# Fitting a nanobody to gamma-glutamylcyclotransferase

A site built from strand, loop and helix asks a binder to cover greasy side chains while also satisfying the polar groups among them. On this bacterial gamma-glutamylcyclotransferase, valines, leucines and prolines lay beside amide side chains and exposed backbone. The binder was a 112-residue nanobody, numbered sequentially rather than by an antibody scheme. All structures and binding effects described here were computational predictions, not measurements.

Target: MAMALVFQYGSNCLESQINSKDRLCGDAKFIEIAETVDDFVLAFDVWSTGRQCAASDILSSPGVKVWGVLYDVPDFLIERKTAAAQNRKSLDAIEGEGTNYKRETIDVRQHSGPIVKALTYRVRNPKPDLHTSLEYVGYIVDGLRERGVREDYIAQVKNLAATNNPAIATQVQEL

Starting nanobody: EVQLVESGGGLVQAGGSLRLSCVASGILKLGYVNAWYRQPPGNERDWVATIIVDETRYADSVKGRFTVSRDNAKNTLYLQMNSLEPEDTATYYCWDVVRDIWGQGTLVTVSS

Predicted starting complex, target first:
């Protein structure tokens, strides 16, 4: 079965999120934690109707890397047509490809060292005045922790979320 | 609506120091992901430094000589430049990364 590498930096860092029954149903296989080779910063700049908050993005930002989770996903689950042919929901549909997000290929460095090309999803039209939520950020933090991402990166995620939404600033630091 | 205004540039002798300021104006406060870039005469913009909330990153060419900081009460980003060299001559720009807003720039000229 053909497989695609997918880099996740948002709520899908948590395996129970990406593999839920209304998403990939257990078919996303964890490979390793990885960081972006090119310079990006995590941002919250697109409205998610399903989450009722600003969802995550990565923006070009010099001197900064994003950590996330690298998954192996059956290739037929990437695009809507091939997934629908198997009565499945695609990752493109889950990510809102074509509207909020665009599927792109980026280079990531696995924690073990090798650089690989992986699919990821970036926001098409970033909007800077949206606020994320405690629950959404909690999925990112939990996902990164379950895979052993360094606490200094997790602290950066919390600090960015606190800055984005002052209303959750105290609670987000307790995640 | 948010505008970034750099100041503090000028002529300085090699070995000298300058502090640049970048003030965010309008209703919105200075963002927490900001960068300094510089454009030497006749060249492209080069990255200088990034501040992410309270963490800092520097280009190799300025490490140990330049310090970026933020004063949230004054809505101001600073770039302290020490041990200046003629190669530091450039127009310096601040950038709000999330909003993708650039300031107008402030010229720094370092004489030998």
């Amino acid at each position: 079965m053909a497989m695609a590498l997918v880099f996740q930096y948002g709520s899908n860092c948590l395996e129970s999120q990406i593999n839920s029954k209304d998403r990939l149903c257990g078919d996303a296989k964890f490979i390793e934690i990885a960081e972006t080779v090119d310079d990006f910063v995590l941002a919250f700049d697109v409205w998610s109707t399903g989450r009722q908050c600003a969802a995550s993005d990565i923006l070009s930002s010099p001197g900064v890397k994003v950590w996330g989770v690298l998954y192996d996903v059956p290739d037929f689950l990437i695009e809507r047509k091939t997934a629908a042919a198997q009565n499945r929901k695609s990752l493109d549909a889950i990510e809102g490809e074509g509207t909020n997000y665009k599927r792109e290929t980026i280079d990531v460095r696995q924690h073990s060292g090798p650089i690989v090309k992986a699919l990821t999803y970036r926001v098409r039209n970033p909007k800077p005045d949206l606020h994320t939520s405690l629950e959404y950020v909690g999925y990112i933090v939990d996902g990164l922790r379950e895979r052993g991402v360094r606490e200094d990166y997790i602290a950066q995620v919390k600090n960015l979320a606190a800055t984005n939404n002052p209303a959750i600033a105290t609670q987000v630091q307790e995640l | 609506e948010v505008q970034l205004v750099e100041s503090g540039g000028g002529l300085v002798q090699a070995g000298g120091s300058l502090r640049l300021s970048c003030v965010a104006s309008g209703i919105l406060k200075l963002g927490y992901v900001n960068a300094w870039y510089r454009q030497p005469p006749g060249n492209e913009r080069d990255w200088v430094a990034t501040i992410i909330v309270d963490e800092t990153r520097y280009a190799d060419s300025v490490k140990g000589r330049f310090t970026v900081s933020r004063d949230n009460a004054k809505n101001t980003l600073y770039l302290q430049m020490n041990s200046l060299e003629p190669e530091d001559t450039a127009t310096y720009y601040c950038w709000d990364v999330v909003r993708d807003i650039w300031g107008q720039g402030t010229l720094v000229t370092v004489s030998s």

In the starting model, the nanobody's Y32 and V33 in CDR1 rested on the target's T163 and V41. Framework residues Y37 and W47 covered the target's P62, CDR2 spanned that loop and the nearby helix, and CDR3 reached the target's S61 and P128. Edits always refer to the nanobody.

## V98R

The V98R variant's predicted affinity for the target decreased sharply. In CDR3, V98 had lain against the target's P128, and with arginine there no reliable pose emerged. A long, charged side chain may have been hard to accommodate in this particular background.

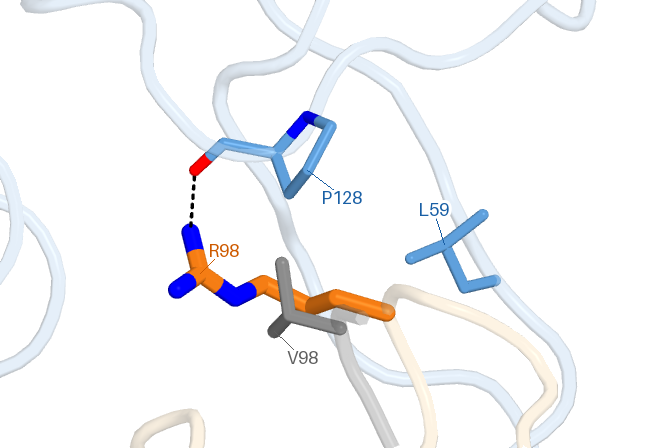
V98R near target residues L59 and P128, with the old side chain gray, the new one orange and the target's residues blue. Dashes in these pictures mark polar contacts in a single prediction; only those that persist from model to model count as bonds in the text.

## V33T, A35P, R57K and V97I

Together, these edits were likely a major setback. V33 had touched the target's V41, A35 had grazed P62, R57 had hydrogen-bonded to the G63 backbone, and V97 had met S61. The candidate could not be placed with confidence. Threonine adds polarity and proline constrains the backbone, but no edit could be singled out.

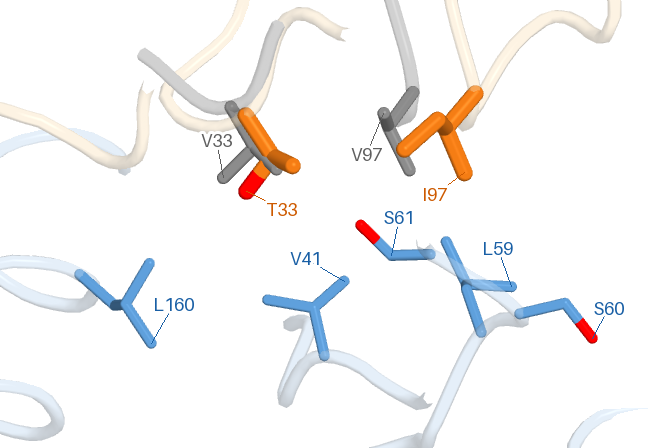
V97I and V33T beside target residues V41, L59, S60, S61 and L160.

## V53L

With V53L in place, the target was predicted to be engaged less well than by the current lead. The longer CDR2 side chain kept its contact with the target's N159 and reached L160, but the nanobody's E55 lost its hydrogen bond to Q156. Extra nonpolar contact apparently did not pay for the local adjustment here.

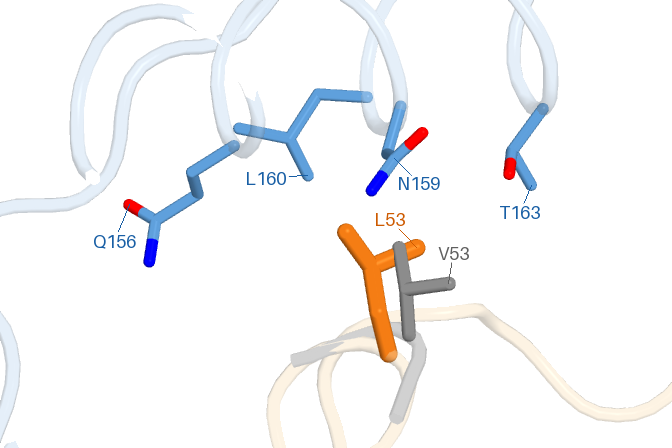
V53L with target residues Q156, N159, L160 and T163.

## Y32T

The Y32T variant's computed affinity fell steeply. The tyrosine had leaned on the target's T163, whereas the threonine candidate had no dependable pose. A short, branched side chain probably could not replace the reach and broad face of the ring.

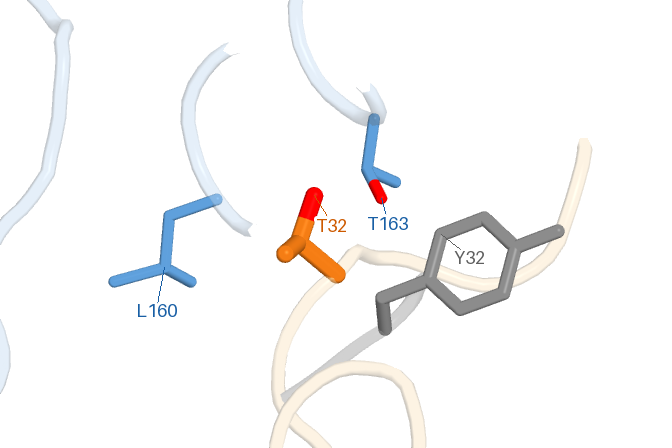
Y32T facing target residues L160 and T163.

## L28M

L28M was likely a wash. L28 in CDR1 had only brushed the target's D129, and methionine made no lasting contact, so this position seemed peripheral. The starting design remained the current lead.

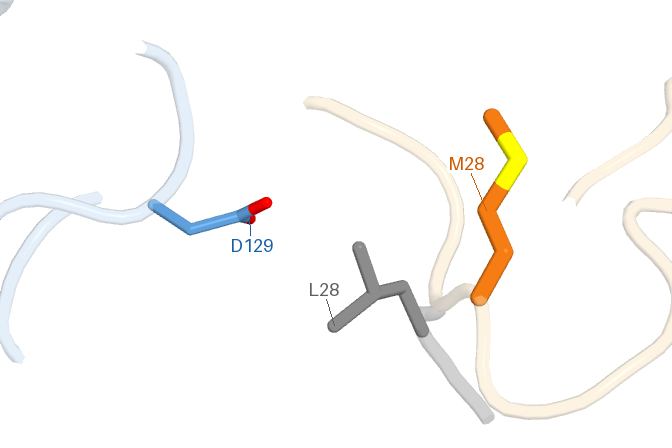
L28M near target residue D129.

## D100K

With D100K in place, the modelled target was engaged better, and this candidate became the current lead. Neither aspartate nor lysine at this CDR3 position held a steady target contact, so direct interactions did not explain the gain. Reversing the charge may have influenced the loop or the longer-range electrostatics.

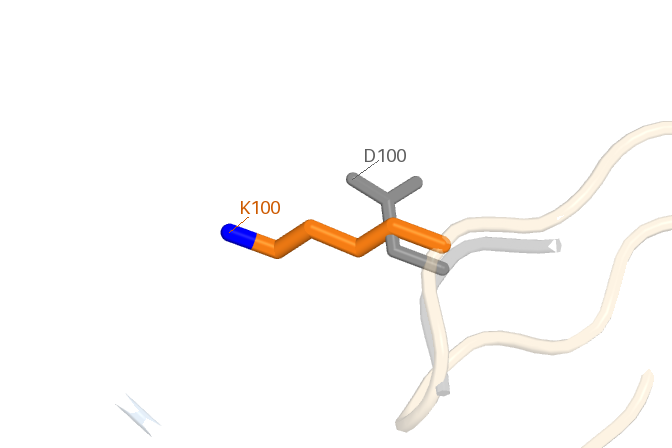
D100K, with no target residue close enough to be drawn.

## T50L

The T50L variant's expected affinity decreased. T50 in CDR2 had hydrogen-bonded to the backbone of the target's P62, while leucine lay against V64 instead. Leucine has no hydroxyl, and its nonpolar contact was probably poor compensation for leaving a backbone group without its partner.

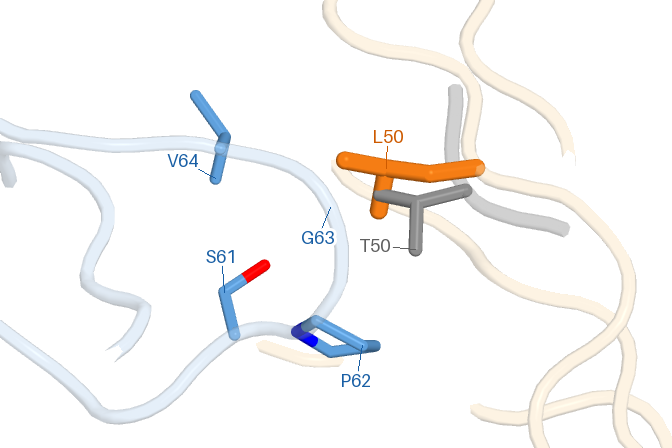
T50L beside target residues S61, P62, G63 and V64.

## V33I, R57L, V98A and R99M

This combination was likely a severe setback. In the current lead, V33, R57 and V98 contacted the target's V41, G63 and L59, respectively, and R99 lay on P128 while forming a salt bridge with D129. The candidate lacked a convincing pose. Removing both arginines while resizing both valines changed too much to identify a cause.

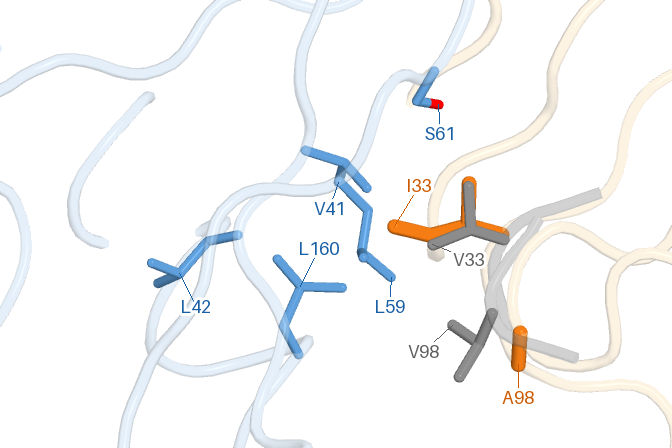
V33I and V98A, laid onto the earlier design's pose, with target residues V41, L42, L59, S61 and L160.

## A35S, T50L, E55S and R99Y

With these edits, predicted engagement was far worse than for the current lead. A35 had skimmed the target's P62, and the other edits replaced polar partners: T50 for the P62 backbone, E55 for Q156 and R99 for D129. No trustworthy pose remained. T50L had been unfavorable alone and plausibly contributed, though the others' shares were unknown.

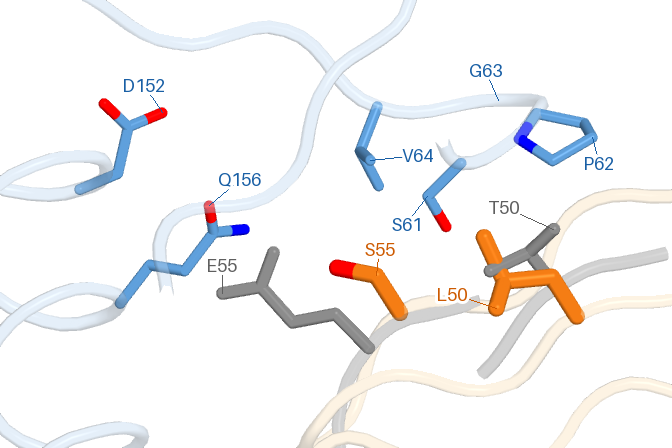
T50L and E55S with target residues S61, P62, G63, V64, D152 and Q156.

## Y32E, I52M, D54E and R99L

This variant's predicted affinity dropped markedly. In the current lead, Y32 covered the target's L160, T163 and N164, and I52 fitted against V64, Q156 and L160. D54 just reached N159, and R99 paired with D129. The candidate's placement was uncertain. Putting a carboxylate where a ring had covered leucine was one plausible cost among several.

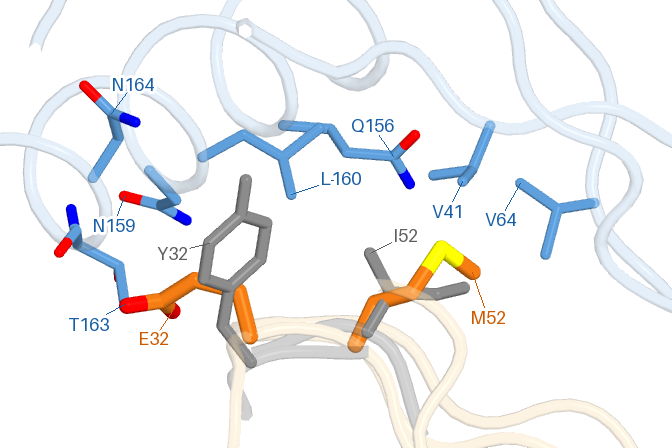
Y32E and I52M, laid onto the earlier design's pose, with target residues V41, V64, Q156, N159, L160, T163 and N164.

## L28N, Y32V, T50I and V97Q

These edits were likely a large step backward, and left no well-defined pose. L28 had made no steady contact, but the other changes removed the ring from the target's helix, took the hydroxyl from beside P62 and put an amide where valine had met S61. The first two losses echoed Y32T and T50L, without being separable here.

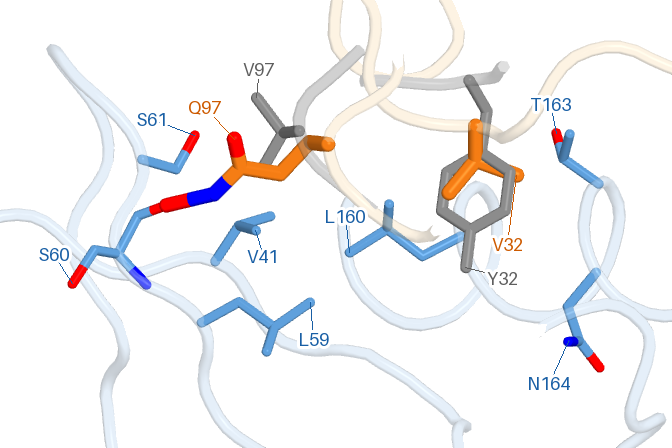
Y32V and V97Q among target residues V41, L59, S60, S61, L160, T163 and N164.

## R99Y

With R99Y alone, the target was predicted to be engaged better, and the edit joined K100 in the current lead. Tyrosine kept the contact with the target's P128 but gave up the salt bridge to D129. Elsewhere, the nanobody's Y32 gained a hydrogen bond to the target's L42 backbone. Aromatic rings stack well on proline, which, along with the new bond, may have outweighed the ion pair. Its earlier appearance in a group had revealed little about R99Y itself.

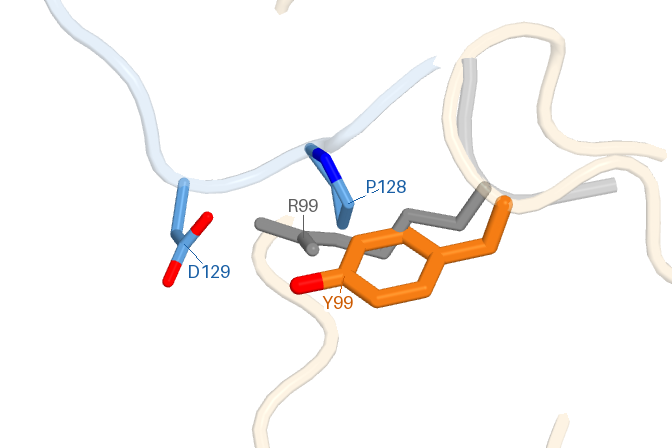
R99Y beside target residues P128 and D129.

## L28M, V53L, V98R and K100D

This variant's computed affinity increased, and it became the current lead. M28 still made no steady contact, and L53 touched the target's N159 and L160, as V53 by then did. R98 exchanged valine's contact with P128 for glancing ones with L59, P128, T163 and N164. Restoring D100 removed lysine's faint contacts with L59 and P126.

Elsewhere, Y32 reached the target's V41 and R57 regained its hydrogen bond to the G63 backbone, while the E55 bond to Q156 and the V97 contact with S61 disappeared. No single edit could be credited. V53L and V98R had each been unfavorable alone, so their effects probably depended on their surroundings, perhaps including Y99.

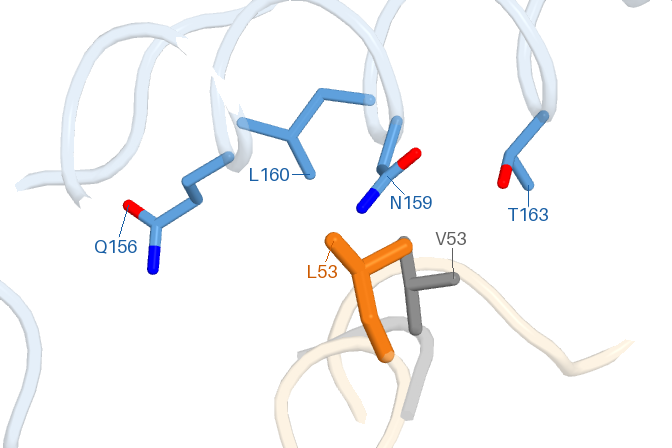
V53L with target residues Q156, N159, L160 and T163.

## L53V

L53V was likely a wash, and the current lead kept its leucine. Both side chains contacted the target's N159 and L160. With valine, the nanobody's E55 recovered its bond to Q156 while Y32 lost touch with V41, a seemingly even trade. Leucine was therefore unlikely to have driven the preceding gain.

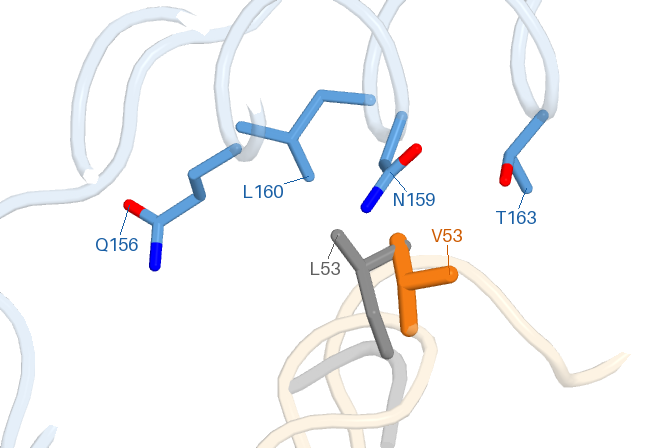
L53V alongside target residues Q156, N159, L160 and T163.

## Y32H

With Y32H in place, modelled engagement was far worse than for the current lead. Histidine retained the hydrogen bond to the target's L42 backbone and contacts with V41 and L160, but lost tyrosine's packing against L42, A43 and T163. The bond alone seemed insufficient without the larger ring spanning strand and helix.

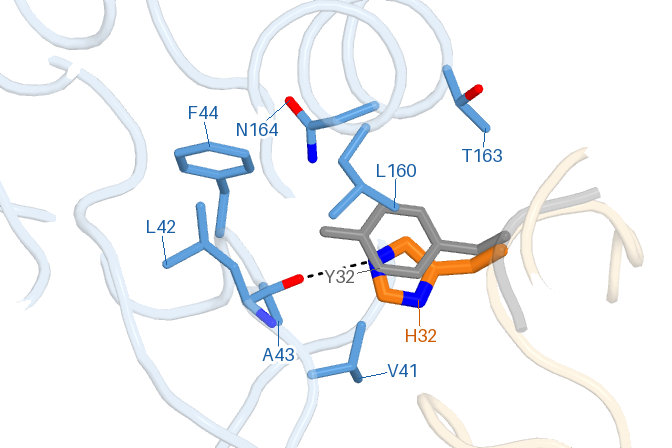
Y32H among target residues V41, L42, A43, F44, L160, T163 and N164.

## The resulting design

The best design carried L28M, V53L, V98R and R99Y, with position 100 back at aspartate. It was predicted to bind far better than the start, with a confidently modelled interface.

Final nanobody: EVQLVESGGGLVQAGGSLRLSCVASGIMKLGYVNAWYRQPPGNERDWVATIILDETRYADSVKGRFTVSRDNAKNTLYLQMNSLEPEDTATYYCWDVRYDIWGQGTLVTVSS

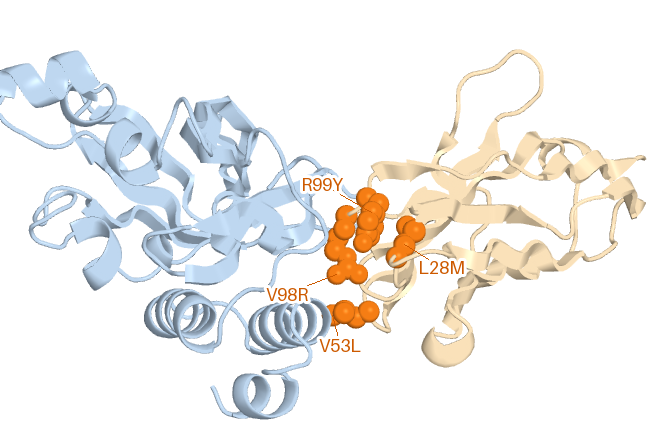
The whole final complex, with the target pale blue, the nanobody pale orange and the side chains that differ from the start as orange spheres.

## What this target wants

The predictions favored tyrosine at nanobody position 32, bridging the target's V41, L42 and A43 to L160 and T163 and bonding to the L42 backbone. They also favored a small hydrogen-bonding residue at 50 for the P62 backbone, and tyrosine at 99, which in the final model lay on P128 and hydrogen-bonded to D129.

Around these, the nanobody's Y37, W47 and W95 enclosed the target's P62, and R57 bonded to the G63 backbone. V33 and V97 covered V41, while I52 met V64 and L160. None of these was changed alone, so their individual importance remained untested.

Position 28 tolerated leucine or methionine, and the preferences at 53, 98 and 100 appeared to depend on context. The predictions argued most clearly against shrinking Y32 or trading the T50 hydroxyl for hydrocarbon bulk.